Student: The target is a single-stranded DNA-binding protein from Megasphaera: MNNVQLMGNLARDPKVSVTRTGKTLVRMTVACSETYKGRDGQAKEMTSFVPVTCWPPSSDLAQNFLKGDRVVVLGRFTTNSYEKDGTKRYYSEVTADYVGTVPKAAKAAAPGESFEDMGNAADDEEIPF

The starting design is a 63-residue minibinder: DDYERFFRAYDKAFDLLAEAAARGKSVEEFRRILRDFARRNPFGEFAMPNMLKRYRRLMALDQ

Predicted structure:
Amino acid sequence: MNNVQLMGNLARDPKVSVTRTGKTLVRMTVACSETYKGRDGQAKEMTSFVPVTCWPPSSDLAQNFLKGDRVVVLGRFTTNSYEKDGTKRYYSEVTADYVGTVPKAAKAAAPGESFEDMGNAADDEEIPF
Amino acid sequence: DDYERFFRAYDKAFDLLAEAAARGKSVEEFRRILRDFARRNPFGEFAMPNMLKRYRRLMALDQ
Repeated sequence: MNNVQLMGNLARDPKVSVTRTGKTLVRMTVACSETYKGRDGQAKEMTSFVPVTCWPPSSDLAQNFLKGDRVVVLGRFTTNSYEKDGTKRYYSEVTADYVGTVPKAAKAAAPGESFEDMGNAADDEEIPF
Repeated sequence: DDYERFFRAYDKAFDLLAEAAARGKSVEEFRRILRDFARRNPFGEFAMPNMLKRYRRLMALDQ
């Protein structure tokens, strides 16, 4: 079994590919933050930037996501390898099976309280790529 | 440092994939586009196999 669950904020607008018949492929980067204690006992925050690829049907929704949106991803951990001059290199990403957002607009009609502009959901942290 | 350069090249290769898909380029035309990209970008050739595989799959879905 290969299952990955992520929740975080989009570090930037998704990159979207749309074919001539409307099939979509989406690449996005999810910023996942966690808190841990440093050696001095101080609380520290680490942000992981997780690359996520969405194929149809999840790409149909993901293409509409925006930078800062809080997203949930259920997917698979995918390792790709390639070889150059006898040296093998690895690239890993999450392949989404399901994506969703935490609804901001639902505050207008939903019983949940208003998240009137949650602000920039992604920090201005330097993105590793 | 090479990690960041690899991922920037990978992102650019995806942009080329998106452009090719929108214009209905064949897999062989996209392969040529990627080869030209790789000649100008040393880390671009590392993205080629994965991006070509993705384009083949995407075009198969489009049929």

Where do they meet?

Tutor: Binder helices 1 and 3 lie across the target's strands and adjoining loops. The target offers positive Lys15, Arg27 and Lys84, aromatic Trp55, Tyr82, Tyr91 and Phe129, and a patch around Thr19 and Leu25. Every structure and outcome here comes from computed predictions, not measurements.

Student: Would the D15W variant bind less well than the start?

Tutor: Yes, far less well, by prediction. Binder Asp15 forms a salt bridge with target Lys15, whereas the variant cannot be placed reliably. Lost charge pairing or added bulk could be responsible. The start remains the incumbent, our best design so far.

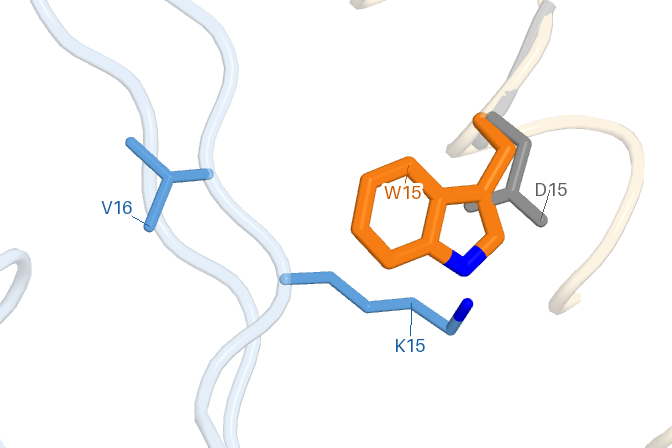
D15W overlaid on the earlier pose near target Lys15 and Val16, with the old side chain gray, the new orange and target residues blue. Only one of the repeated predictions is pictured each time, with dashes for its possible hydrogen bonds; the text counts only contacts that most of the models share.

Student: Would R57K help or hurt?

Tutor: Neither, really, in the prediction, so the incumbent stays. Arginine and lysine both rest against target Trp55, and either long, positive side chain seems adequate.

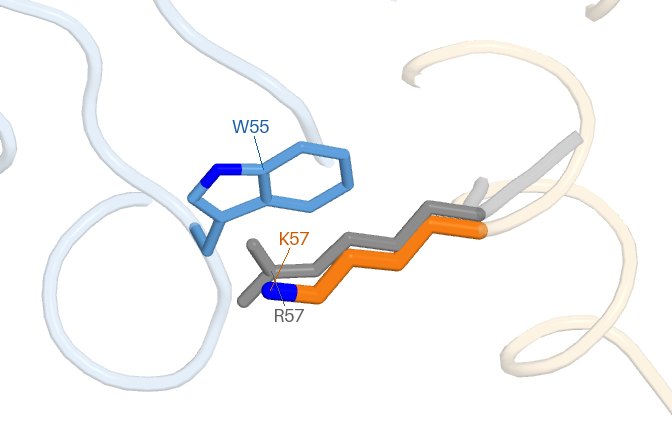
R57K beside target Trp55.

Student: Does F7L make the binder stick better?

Tutor: Yes, predicted binding improves, and this becomes the incumbent. Leucine touches target Tyr91 and Phe129 as phenylalanine does, while binder Asp11 gains a salt bridge to target Lys15. A smaller hydrophobic group may settle more easily against those rings.

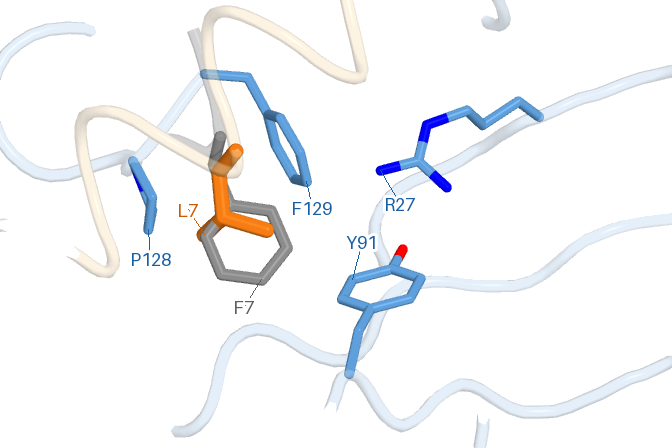
F7L with target Tyr91 and Phe129.

Student: Is A18Q with P42K likely to make it stickier?

Tutor: No, it is predicted to be less sticky, and neither is kept. Binder Ala18 touches target Ser17; glutamine also reaches target Val16 and hydrogen-bonds to its backbone. Binder position 42, in a loop, makes no lasting contact either way. The contacts don't explain the decline, and either substitution could cause it.

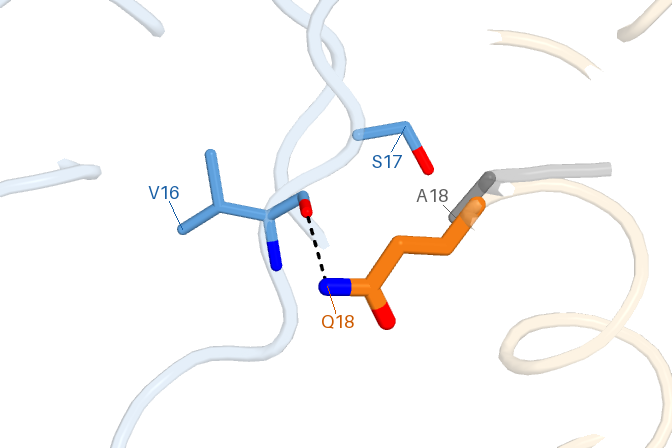
A18Q beside target Val16 and Ser17.

Student: Would Y10F with R54L bind less well than the incumbent?

Tutor: Yes, modelled binding is far weaker, so the pair is dropped. Binder Phe10 still meets target Arg27 and Tyr91 but lacks tyrosine's hydroxyl. Binder Leu54 keeps target Trp55 and adds Leu25, giving up arginine's hydrogen bond to target Thr53 and salt bridge to Glu93. Helix 1 also loses contact with target Tyr82 and Phe129. This step cannot apportion the blame.

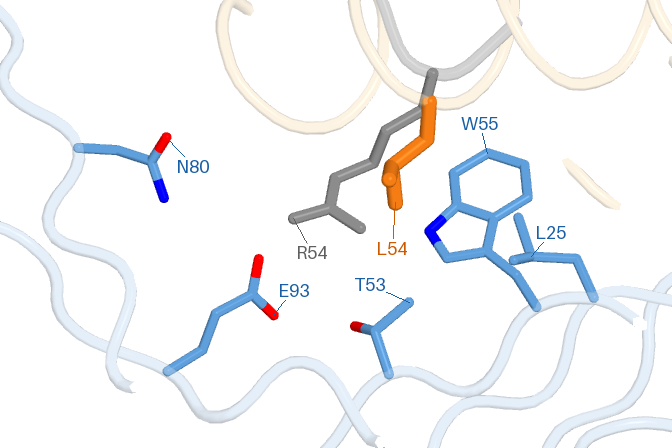
R54L among target Leu25, Thr53, Trp55 and Glu93.

Student: Would L58V help or hurt?

Tutor: It is predicted to hurt badly, so leucine stays. Binder Leu58 nestles against target Thr19, Leu25 and Trp55, and with valine no dependable arrangement emerges. The shorter side chain probably cannot span that patch, and valine also suits helices less.

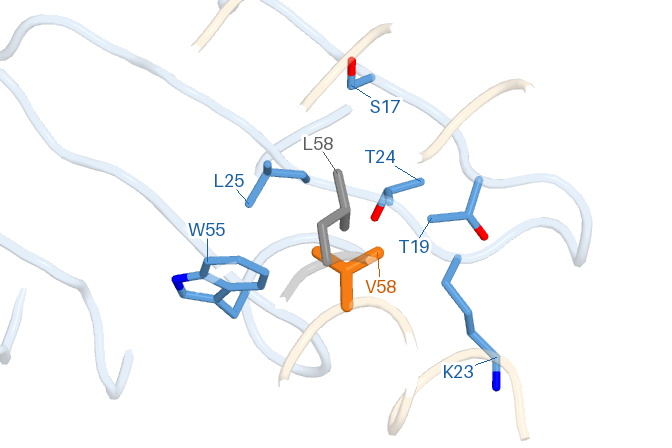
L58V near target Thr19, Leu25 and Trp55.

Student: Does Y10Q improve the grip?

Tutor: No, computed binding worsens, and the incumbent stands. Glutamine hydrogen-bonds to target Tyr91 but loses the ring's packing against target Arg27 and Tyr91. A hydrogen bond apparently cannot replace that broad surface.

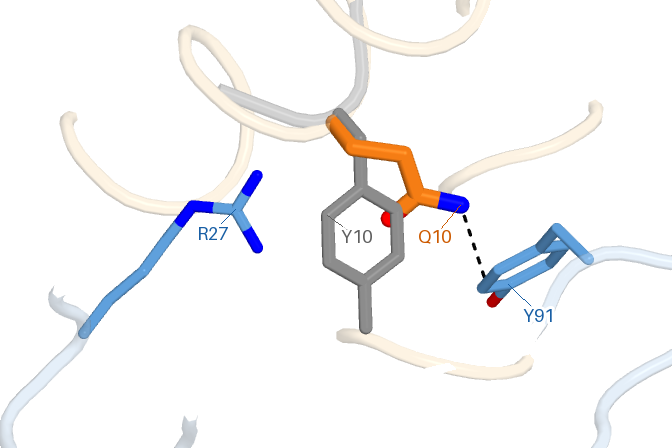
Y10Q with target Arg27 and Tyr91.

Student: Is E4I likely to make the binder stickier?

Tutor: No, expected binding is about unchanged, so it isn't adopted. Isoleucine leans on target Pro128, which glutamate only grazes, while binder Asn50 loses contact with target Asn80. Extra hydrophobic contact here seems to buy little.

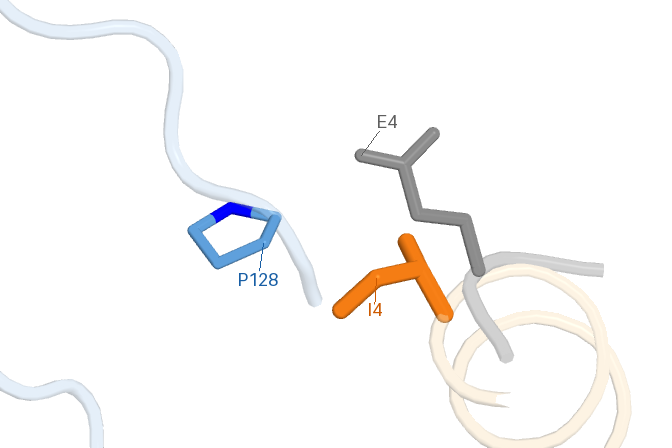
E4I beside target Pro128.

Student: Would L7M with R54L bind less well?

Tutor: No, it is predicted to bind better, and both enter the incumbent. Binder Met7 keeps target Tyr91 and Phe129, and binder Tyr3 now reaches that phenylalanine too. Binder Leu54 retains target Trp55 without arginine's polar links. Flexible methionine may fit the rings well, though neither substitution is isolated. Leucine at 54 is at least tolerable here, which casts some suspicion on Y10F in the earlier pair.

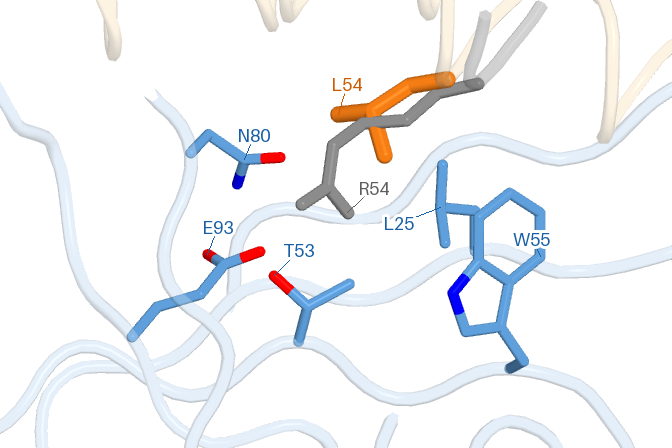
R54L with target Thr53, Trp55 and Glu93.

Student: Would L61Y help or hurt?

Tutor: Hurt, according to the prediction, so it is set aside. Binder Leu61 lies against target Trp55 and Pro56; tyrosine meets target Lys23 and Pro56 instead. Leaving the tryptophan is the likely cost.

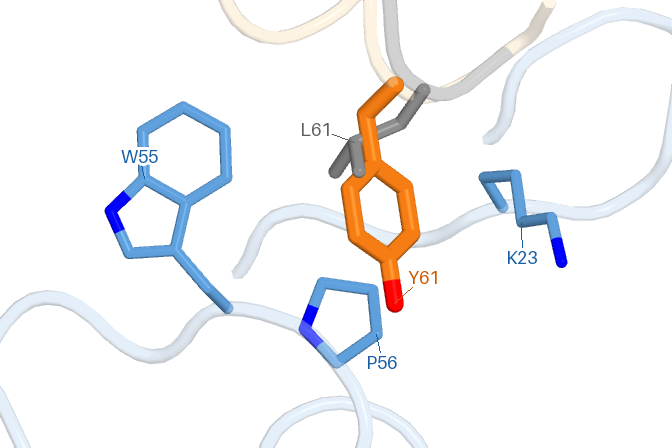
L61Y among target Lys23, Trp55 and Pro56.

Student: Does M7F with L61W make it stick better?

Tutor: No, predicted binding is far worse, and both are rejected. Binder Met7 contacts target Tyr91 and Phe129, and binder Leu61 contacts target Trp55 and Pro56, but the variant has no trustworthy placement to compare. Bulky rings might crowd either patch.

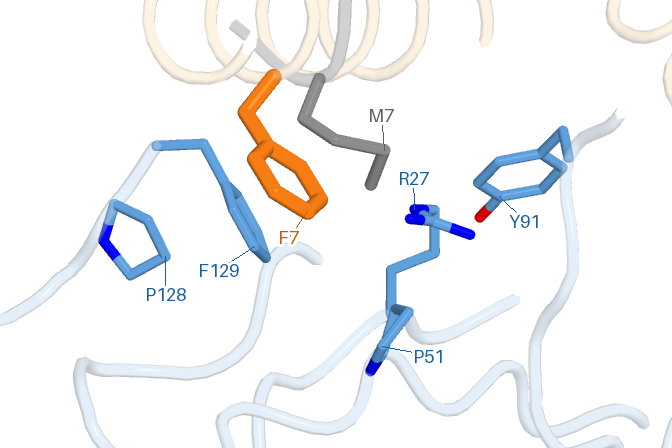
M7F overlaid on the earlier pose near target Pro51, Tyr91 and Phe129.

Student: Is E4L likely to strengthen the hold?

Tutor: No, modelled affinity stays about level, and glutamate remains. It rests on target Pro128, whereas leucine only brushes target Pro128 and Phe129. Salt bridges appear elsewhere and binder Tyr3 loses target Phe129, with no clear net effect.

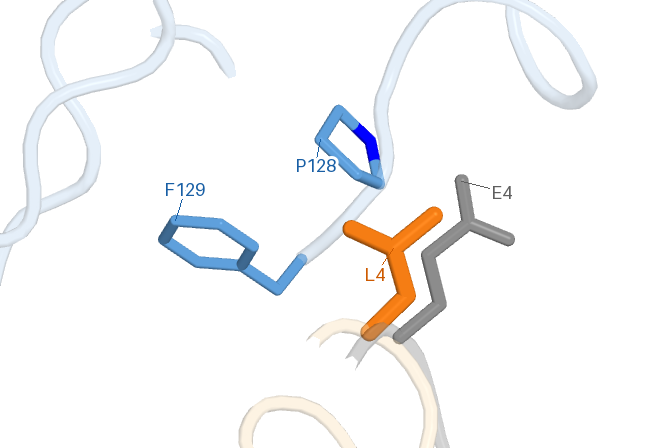
E4L near target Pro128 and Phe129.

Student: Would the E45D variant bind less well?

Tutor: No, about as well, by prediction, leaving the incumbent in place. Binder Glu45 pairs with target Lys84, while the shorter aspartate holds no consistent contact. That salt bridge seems dispensable, perhaps because water competes for it.

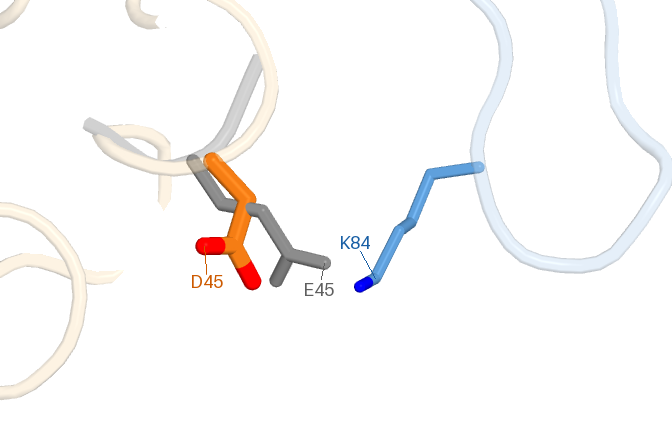
E45D beside target Lys84.

Student: Would D15T help or hurt?

Tutor: It is expected to hurt greatly, so binder Asp15 stays. Neutral threonine cannot reproduce the salt bridge to target Lys15, and the variant's position is uncertain. Since small threonine and large tryptophan both fail, lost charge is a better shared explanation than bulk.

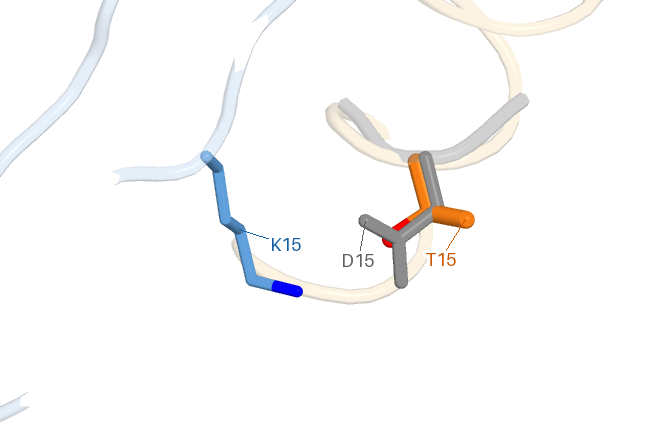
D15T overlaid on the earlier pose beside target Lys15.

Student: Does F46A make the binder stick better?

Tutor: Yes, computed binding improves, and alanine joins the incumbent. Binder Phe46 touches target Tyr82 and Lys84; alanine keeps only the tyrosine. Meanwhile binder Asn50 gains a hydrogen bond to the target's Ser81 backbone, binder Tyr3 meets target Tyr91, and binder Asp11 pairs with target Arg27. Removing the ring may let the helices seat better.

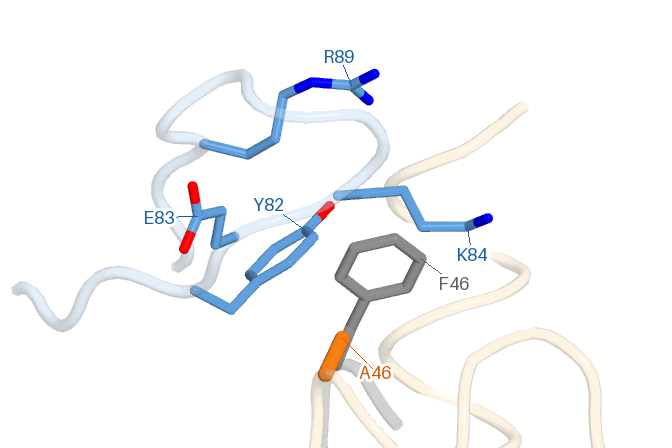
F46A near target Tyr82 and Lys84.

Student: Is F14S likely to make it stickier?

Tutor: No, less sticky in the prediction, so it isn't kept. Binder Phe14 covers target Lys15, Leu25 and Arg27; serine offers only a hydrogen bond to that arginine. Lysine and arginine have long hydrocarbon stems, which probably favor a ring lying across them.

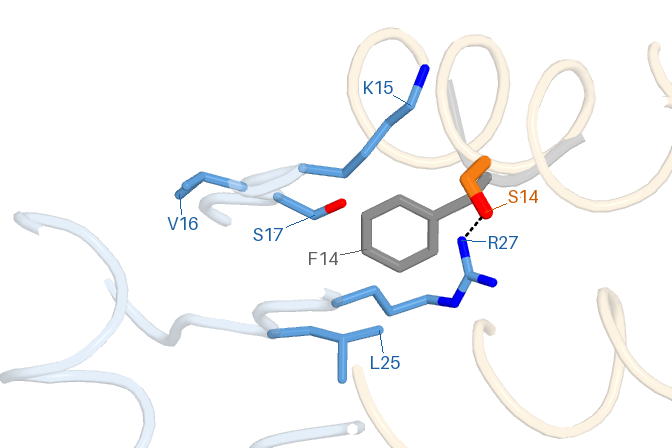
F14S among target Lys15, Leu25 and Arg27.

Student: Would Y10I with A18E bind less well?

Tutor: Yes, predicted binding falls sharply, and the incumbent holds. Binder Ile10 scarcely reaches target Arg27 and Tyr91, losing tyrosine's packing and its hydrogen bond to the latter. Binder Glu18 keeps target Ser17 and adds Val16. Losing the ring would fit the Y10Q result, but glutamate may contribute too.

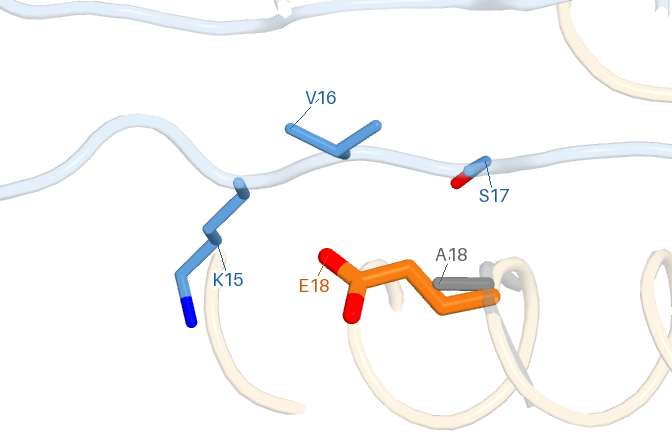
A18E near target Lys15, Val16 and Ser17.

Student: Would Y3P help or hurt?

Tutor: Neither, really, as modelled, so tyrosine stays. Binder Tyr3 contacts target Tyr91 and Phe129, while proline merely skims target Tyr82. Those contacts appear expendable, and proline is often tolerated in a helix's first turn.

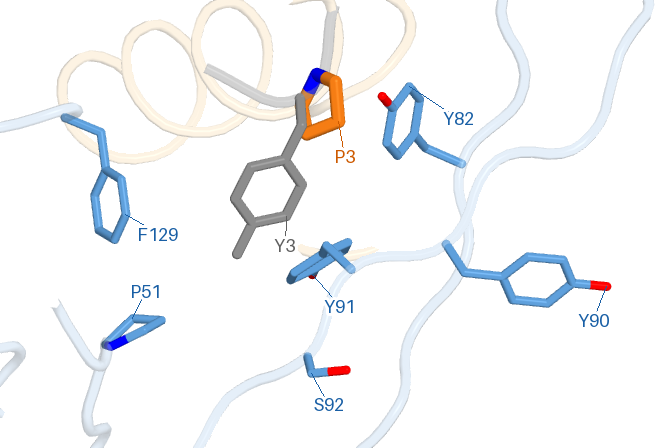
Y3P near target Tyr82, Tyr91 and Phe129.

Student: Which design ranks highest overall?

Tutor: The one from the F46A step, predicted to bind far better than the start. It carries F7M, F46A and R54L: DDYERFMRAYDKAFDLLAEAAARGKSVEEFRRILRDFARRNPFGEAAMPNMLKLYRRLMALDQ

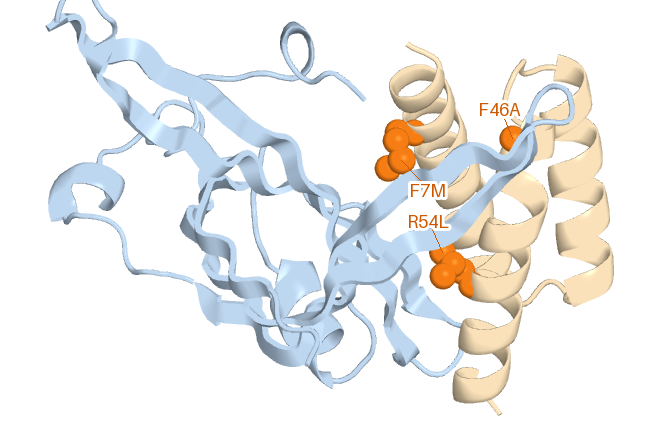
The final complex, with the target pale blue, the binder pale orange and side chains differing from the start as orange spheres.

Student: What does this target want from a binder?

Tutor: On helix 1, the predictions favor negative Asp15 facing target Lys15, and the binder's Tyr10 and Phe14 rings over target Arg27, Tyr91 and Leu25. Binder position 7 prefers a nonaromatic hydrophobic side chain against target Tyr91 and Phe129.

On helix 3, they favor leucines at 58 and 61 around target Trp55, accept another at 54 alongside binder Met7, and prefer small alanine at 46. Binder Asp62 hydrogen-bonds to target Thr19 and Thr21, though its importance is untested. Binder positions 3, 4, 45 and 57 tolerate the substitutions tried.

They argue against neutralizing binder position 15, shortening 58, putting a ring at 61, or trading the rings at 10 and 14 for smaller polar groups.